Mutational analysis of a minibinder against an Acinetobacter phage head-tail joining family protein

The target is a phage head-tail joining family protein from Acinetobacter, possibly a single domain of it.

Target sequence: MQSGNLNQYIEVQQKMVEQKPDKTGDREEVWVNIFPIYGHITDSSIRDLIAAGKEQSAVACRILIRQSDVLPGTDWTKCRLVCDGLYYRIIRPLRDNKTGNEFLTLACEQGVYKWQDSN

Starting minibinder sequence: QSIEELIKSAEYLAERIPELKEQYEELKKIGEKYLEKSKKANEKELEKAIKYYREILALFQEYLNKQNQ

All structures and binding effects described here are computed predictions, and none has been measured.

Trial 1 introduces Q61L in helix 3 of the binder and is predicted to be beneficial. Q61 hydrogen-bonds to target Q14 and T74 and lies against I34, L71 and T74. Leucine gives up the hydrogen bonds, keeps I34 and L71, and adds G73, while the backbone of binder N65 loses its bond to target K78. The nonpolar surface of I34 and L71 probably suits a hydrocarbon side chain better than an amide, which is costly to remove from water. Q61L becomes the incumbent, the best design so far and the basis for further mutation.

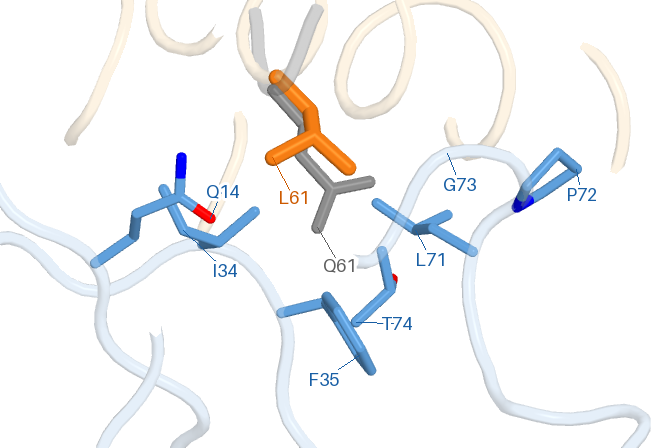
Q61L is shown with the old side chain in gray, the new one in orange and target residues, including Q14, I34, L71, G73 and T74, in blue. These views use one predicted model apiece and draw its polar contacts as dashes; the text follows the consensus of the predictions, so the two can differ.

Trial 2, E5K/Y12F in helix 1, is predicted to be deleterious. Binder E5 rests against target Y9 and Y38 and hydrogen-bonds to Y38, whereas K5 touches Y9 and P36 and leaves Y38. Binder Y12 contacts target V32 and N33, but F12 retains only V32. Among other shifts, binder L13 and L61 both lose target I34. Each mutation removes a side-chain oxygen function and a contact with a polar residue, so either could be responsible. Neither is kept.

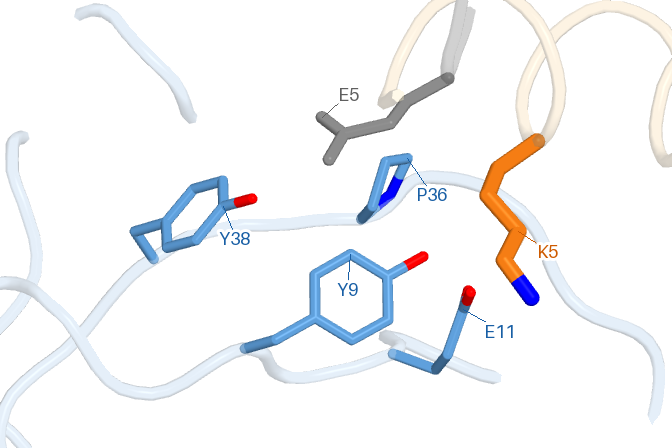
Binder mutation E5K is shown with target Y9, E11, P36 and Y38.

In trial 3, E15K/L64I is predicted to be beneficial. Position 15, in helix 1, has no persistent target contact as either glutamate or lysine. In helix 3, L64 touches target M16, and I64 reaches both M16 and Q14; binder A58 also comes into contact with target L71. The β-branched side chain may fit this target strand more closely, although its contribution cannot be separated from the charge reversal at position 15. The incumbent is now Q61L/E15K/L64I.

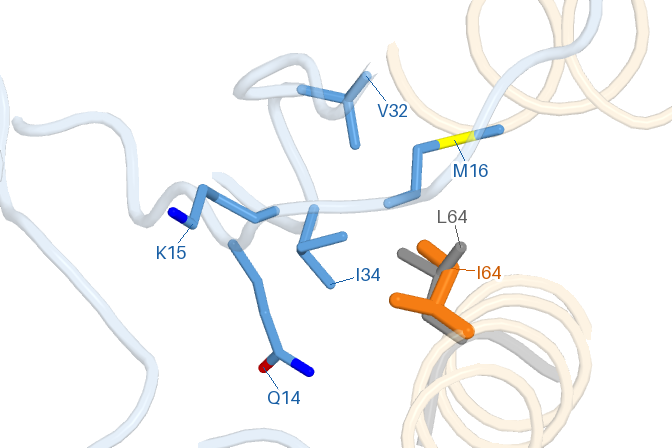
Binder mutation L64I is shown with target Q14, K15, M16, V32 and I34.

Trial 4 tests Y12R/L13E in helix 1, and the pair is predicted to be strongly deleterious. In the incumbent, Y12 and L13 cover the target strand at V32, N33 and I34. The mutant cannot be placed reliably on the target, so its contacts are unknown. A plausible inference is that charged side chains are poor replacements for an aromatic ring and a leucine over the nonpolar V32 and I34. The incumbent stands.

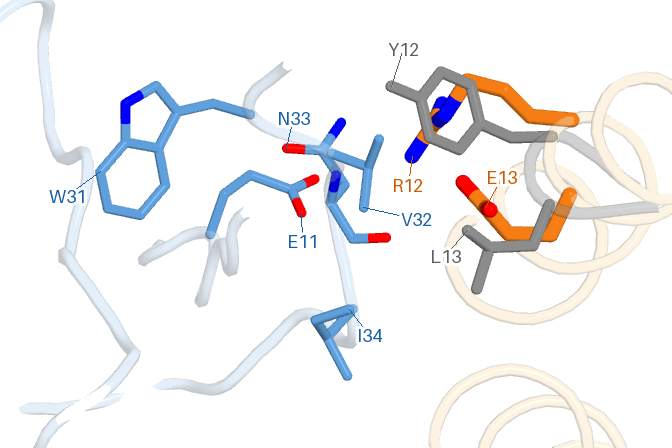
Binder mutations Y12R/L13E are shown with target E11, W31, V32, N33 and I34.

Trial 5 combines E5Y and I64Y, with a predicted effect that is strongly deleterious. Binder Y5 leaves target Y9 and Y38, stays on P36 and reaches E11, N33 and F35, hydrogen-bonding to N33. Binder Y64 keeps target M16 and bonds to the V17 backbone but loses Q14. Binder L6 and S9 acquire contacts along target N33 to F35, while binder Q1 separates from target D69. This pattern suggests that the added bulk shifts helix 1, and that the new contacts do not compensate for those displaced. Neither tyrosine is tested alone, and both are discarded.

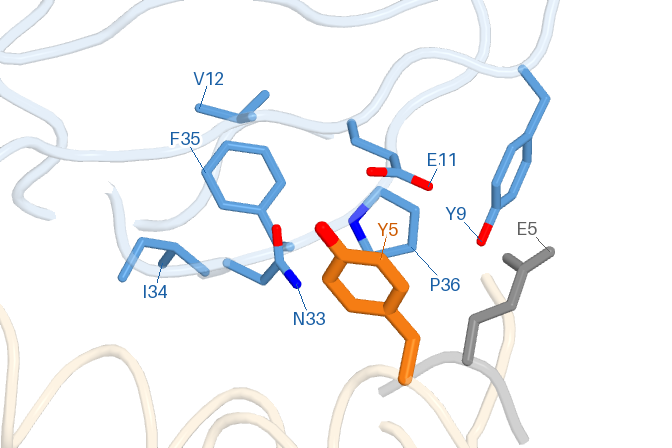
Binder mutation E5Y is shown with target residues including Y9, E11, N33, F35 and P36.

Trial 6, S2R in the binder's N-terminal loop, is predicted to be neutral. Neither serine nor arginine engages the target consistently in this model, as expected of a side chain left in solvent. Binder I64 loses its contact with target Q14 at no apparent cost. The mutation is not carried forward.

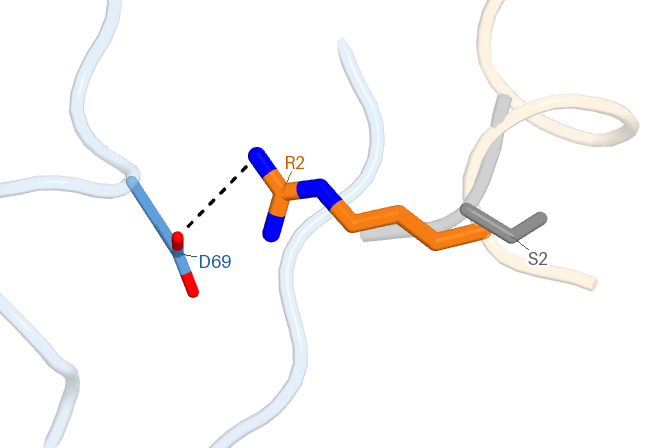
Binder mutation S2R is shown with target D69.

For trial 7, A58I/N65R in helix 3, the prediction is strongly deleterious. I58 keeps the alanine's contact with target L71 and extends to P72. R65 exchanges the asparagine's hydrogen bond to target Q14 for one to the G73 backbone. Along the same helix, R54 loses its bond to the target D69 backbone, L61 loses target G73, and Q67 no longer lies against target V17. One or both of the larger side chains may prevent helix 3 from seating closely. The incumbent is retained.

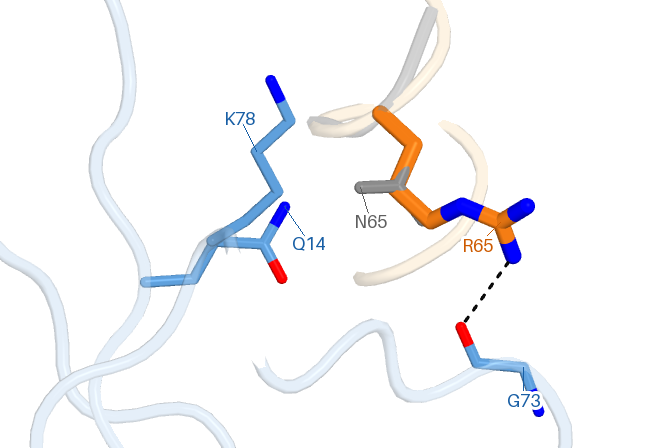
Binder mutation N65R is shown with target Q14, G73 and K78.

Trial 8 makes R54K in helix 3, which is predicted to be neutral. The arginine hydrogen-bonds to the backbone of target S68, D69 and V70, whereas lysine reaches only S68; binder I64 also loses target Q14. The full arginine network therefore appears dispensable, and a long, positively charged donor may be enough beside this stretch of backbone. R54 stays in the incumbent.

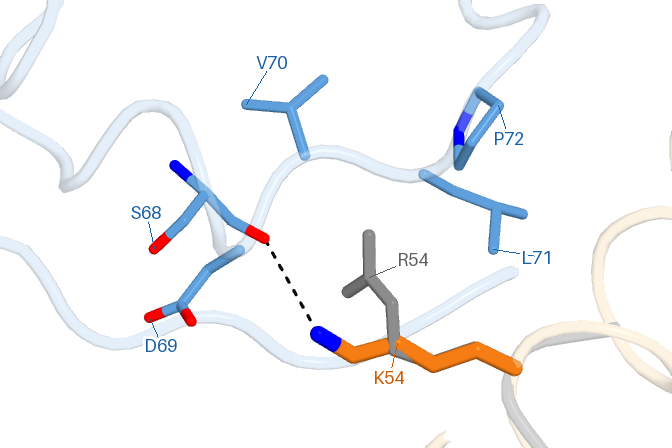
Binder mutation R54K is shown with target S68, D69, V70, L71 and P72.

In trial 9, R54V/L61F is predicted to be strongly deleterious. Valine has no side-chain donor for the backbone of target S68 to V70 and only grazes L71. F61 retains target I34, L71 and G73 and adds Q14 and T74, but binder L13, A58 and I64 lose target I34, L71 and Q14, respectively. A new bond from binder N68 to the target K15 backbone does not compensate. The cause may be the missing donor at position 54, a ring that displaces its neighbours at position 61, or both. Neither mutation is kept.

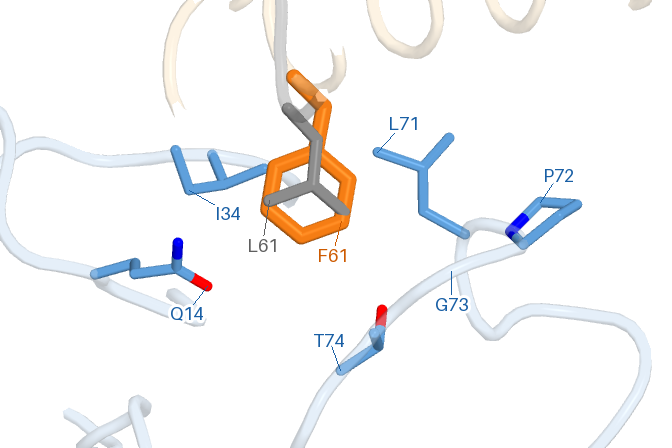
Binder mutation L61F is shown with target Q14, I34, L71, P72, G73 and T74.

Trial 10 pairs Q1H at the N terminus with L57F in helix 3 and is predicted to be strongly deleterious. Binder Q1 hydrogen-bonds to the backbone of target P36 and D69, bridging separate segments of the target, whereas H1 simply rests against target Y38. F57 adds target I34 to the leucine's contacts with F35 and L71, while its neighbour A58 loses target L71. Loss of the bridge and crowding by the phenyl ring are both plausible causes. The incumbent is unchanged.

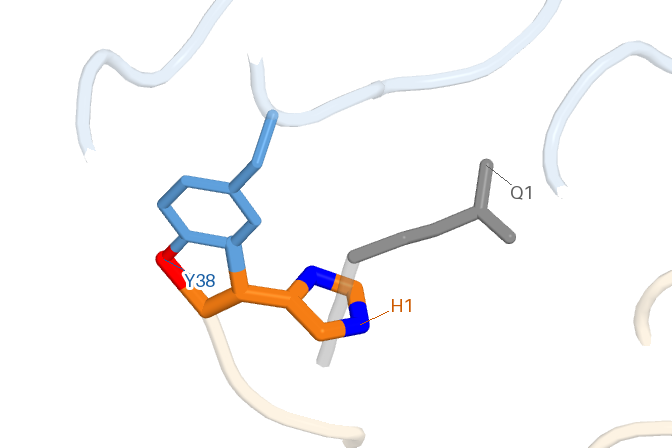
Binder mutation Q1H is shown with target Y38, with the old binder superimposed on the new pose.

Trial 11 introduces E36K in helix 2, and the mutation is predicted to be beneficial. Neither side chain makes a lasting contact with the target, and no contact changes elsewhere, so the contacts do not explain the result. Reversing the charge might alter long-range electrostatics or interactions within the binder. The incumbent becomes Q61L/E15K/L64I/E36K.

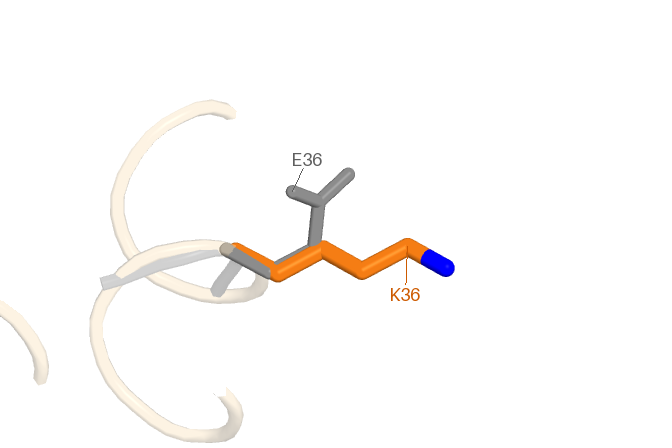
Binder mutation E36K is shown, with no target residue close enough to be drawn.

Trial 12, L6M in helix 1, is predicted to be strongly deleterious. L6 has no regular target contact, and M6 only brushes target P36, which binder E5 now also touches. The losses lie at both ends of the binder: Q1 gives up its bond to the target D69 backbone, and Q67 loses both its hydrogen bond and its packing with target V17. Leucine may help to hold the helices in an arrangement that the more flexible methionine does not preserve. L6 is retained.

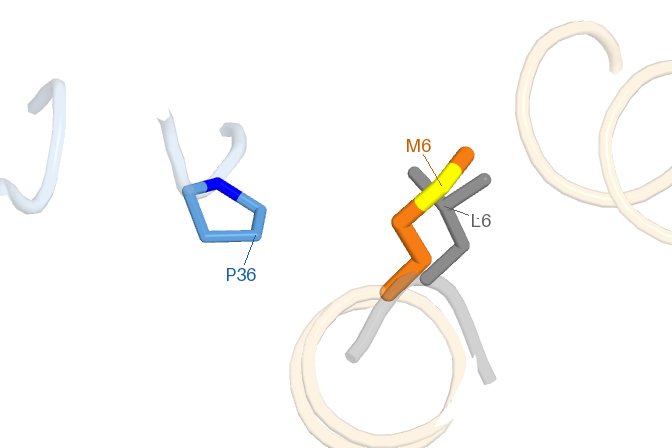
Binder mutation L6M is shown with target P36.

In trial 13, K8R in helix 1 is predicted to be neutral. The exchange preserves a positive charge at a position where neither residue engages the target, which probably accounts for the tolerance. Binder R54 gains a packing contact with target D69 without evident benefit, and the incumbent keeps K8.

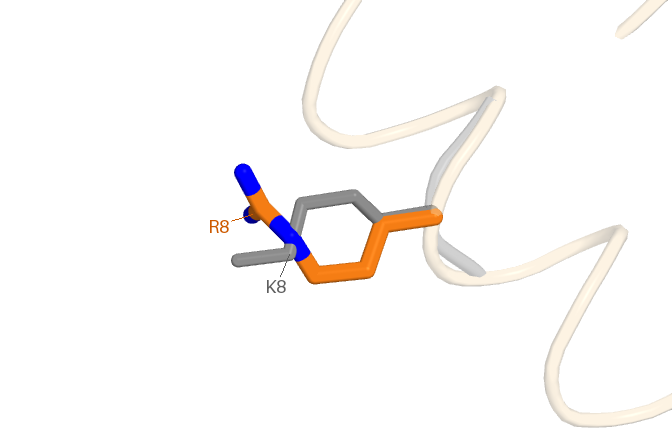
Binder mutation K8R is shown, with no target residue near enough to appear.

Trial 14 applies S2R to the incumbent that now carries E36K, and the predicted effect is neutral. Here R2 lies against target Y38, where serine has no stable contact, and binder E5 and L6 both pick up target P36. These peripheral additions seem to contribute little, perhaps because they remain exposed to water. S2R is not adopted.

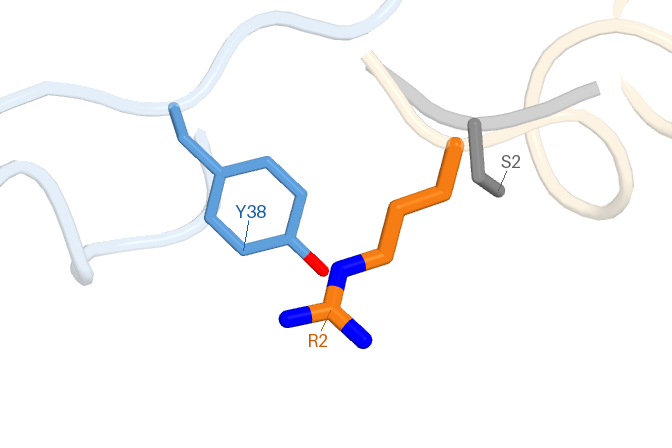
Binder mutation S2R is shown with target Y38.

Trial 15 tests I30K in helix 2 and is predicted to be neutral. Position 30 makes no sustained target contact before or after, and the only addition is between binder E5 and target P36. Set beside E36K, this suggests that adding positive charge to helix 2 is not sufficient in itself to improve predicted binding. I30 remains.

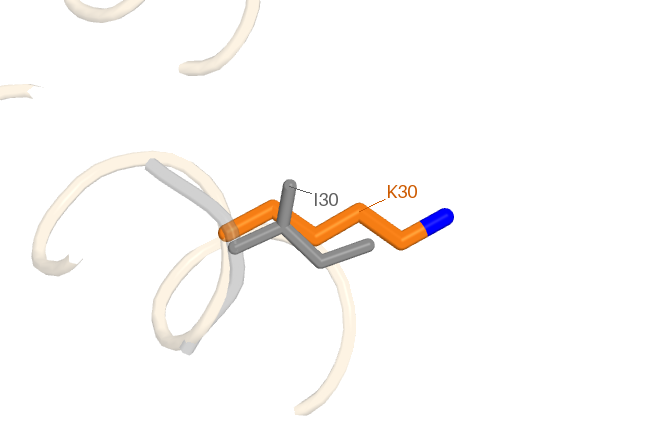
Binder mutation I30K is shown, with no target residue within drawing range.

In trial 16, the combination S2R/L6M is predicted to be strongly deleterious. R2 now forms a salt bridge with target D69 and bonds to its backbone, and M6 settles against target P36. However, binder Q1 loses its hold on both P36 and D69, and binder E5 approaches the like-charged target E11. Because S2R alone is neutral and L6M alone is strongly deleterious, the methionine is the likely cause, and the salt bridge does not rescue it. The incumbent stands.

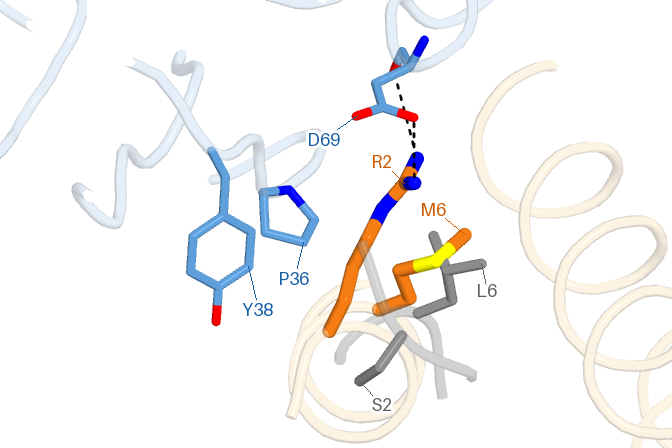
Binder mutations S2R/L6M are shown with target P36, Y38 and D69.

Trial 17, S2R/S9N, is predicted to be deleterious. In helix 1, S9 only skims target I34, F35 and P36, whereas N9 hydrogen-bonds to target E11 and the I34 backbone. R2 lies against target Y38 and bonds to it. Despite these and other gains, binder Q67 detaches from target V17. Since S2R alone is neutral, S9N is implicated, at least in this pairing; the larger side chain may shift the binder at the expense of helix 3. Neither mutation is kept.

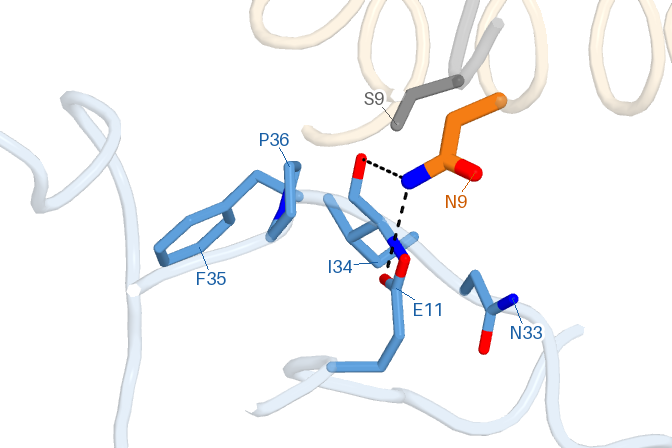
Binder mutation S9N is shown with target E11, N33, I34, F35 and P36.

The best design overall is the incumbent from trial 11, E15K/E36K/Q61L/L64I. Together these mutations are predicted to be strongly beneficial relative to the start, and the interface is modelled with confidence.

Final minibinder sequence: QSIEELIKSAEYLAKRIPELKEQYEELKKIGEKYLKKSKKANEKELEKAIKYYREILALFLEYINKQNQ

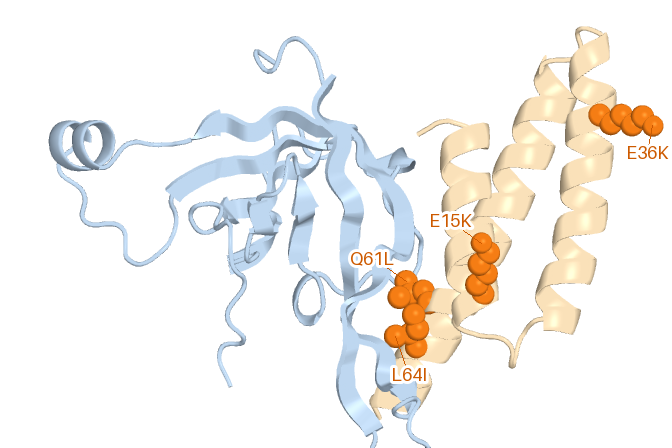
The final complex is shown with the target in pale blue, the binder in pale orange and the side chains that differ from the start as orange spheres.

The predictions favor a binder whose helix 3 lays aliphatic side chains on the target's nonpolar surface: L57 on target F35 and L71, A58 on L71, L61 on I34, L71 and G73, and I64 on M16. Leucine in place of glutamine at position 61 is the only interface improvement isolated by a single mutation. Binder Y12, L13 and I17 extend this largely hydrophobic cover over target V32 to I34 and M16.

Around that surface, the favored design places polar side chains. Binder Q1 bonds to the backbone of target P36 and D69, E5 to target Y38, N65 to target Q14, and Q67 to the target V17 backbone, while binder R16 forms a salt bridge with target E18. Position 54 accepts arginine or lysine as a donor to the backbone around target S68. Away from the interface, the predictions favor leucine at position 6 and lysine at position 36, support K15 only in combination with I64, and tolerate S2R, K8R and I30K.

The predictions argue most directly against methionine at position 6, and probably against asparagine at position 9. Charged residues at positions 12 and 13, valine at 54, replacement of Q1 or E5, and bulkier residues at 57, 58, 61, 64 or 65 all occur in deleterious pairs, as does Y12F, although their individual effects are unresolved. Many of these variants gain contacts while losing established ones, so the predictions favor preserving the fit of both contacting helices over enlarging any one side chain's reach.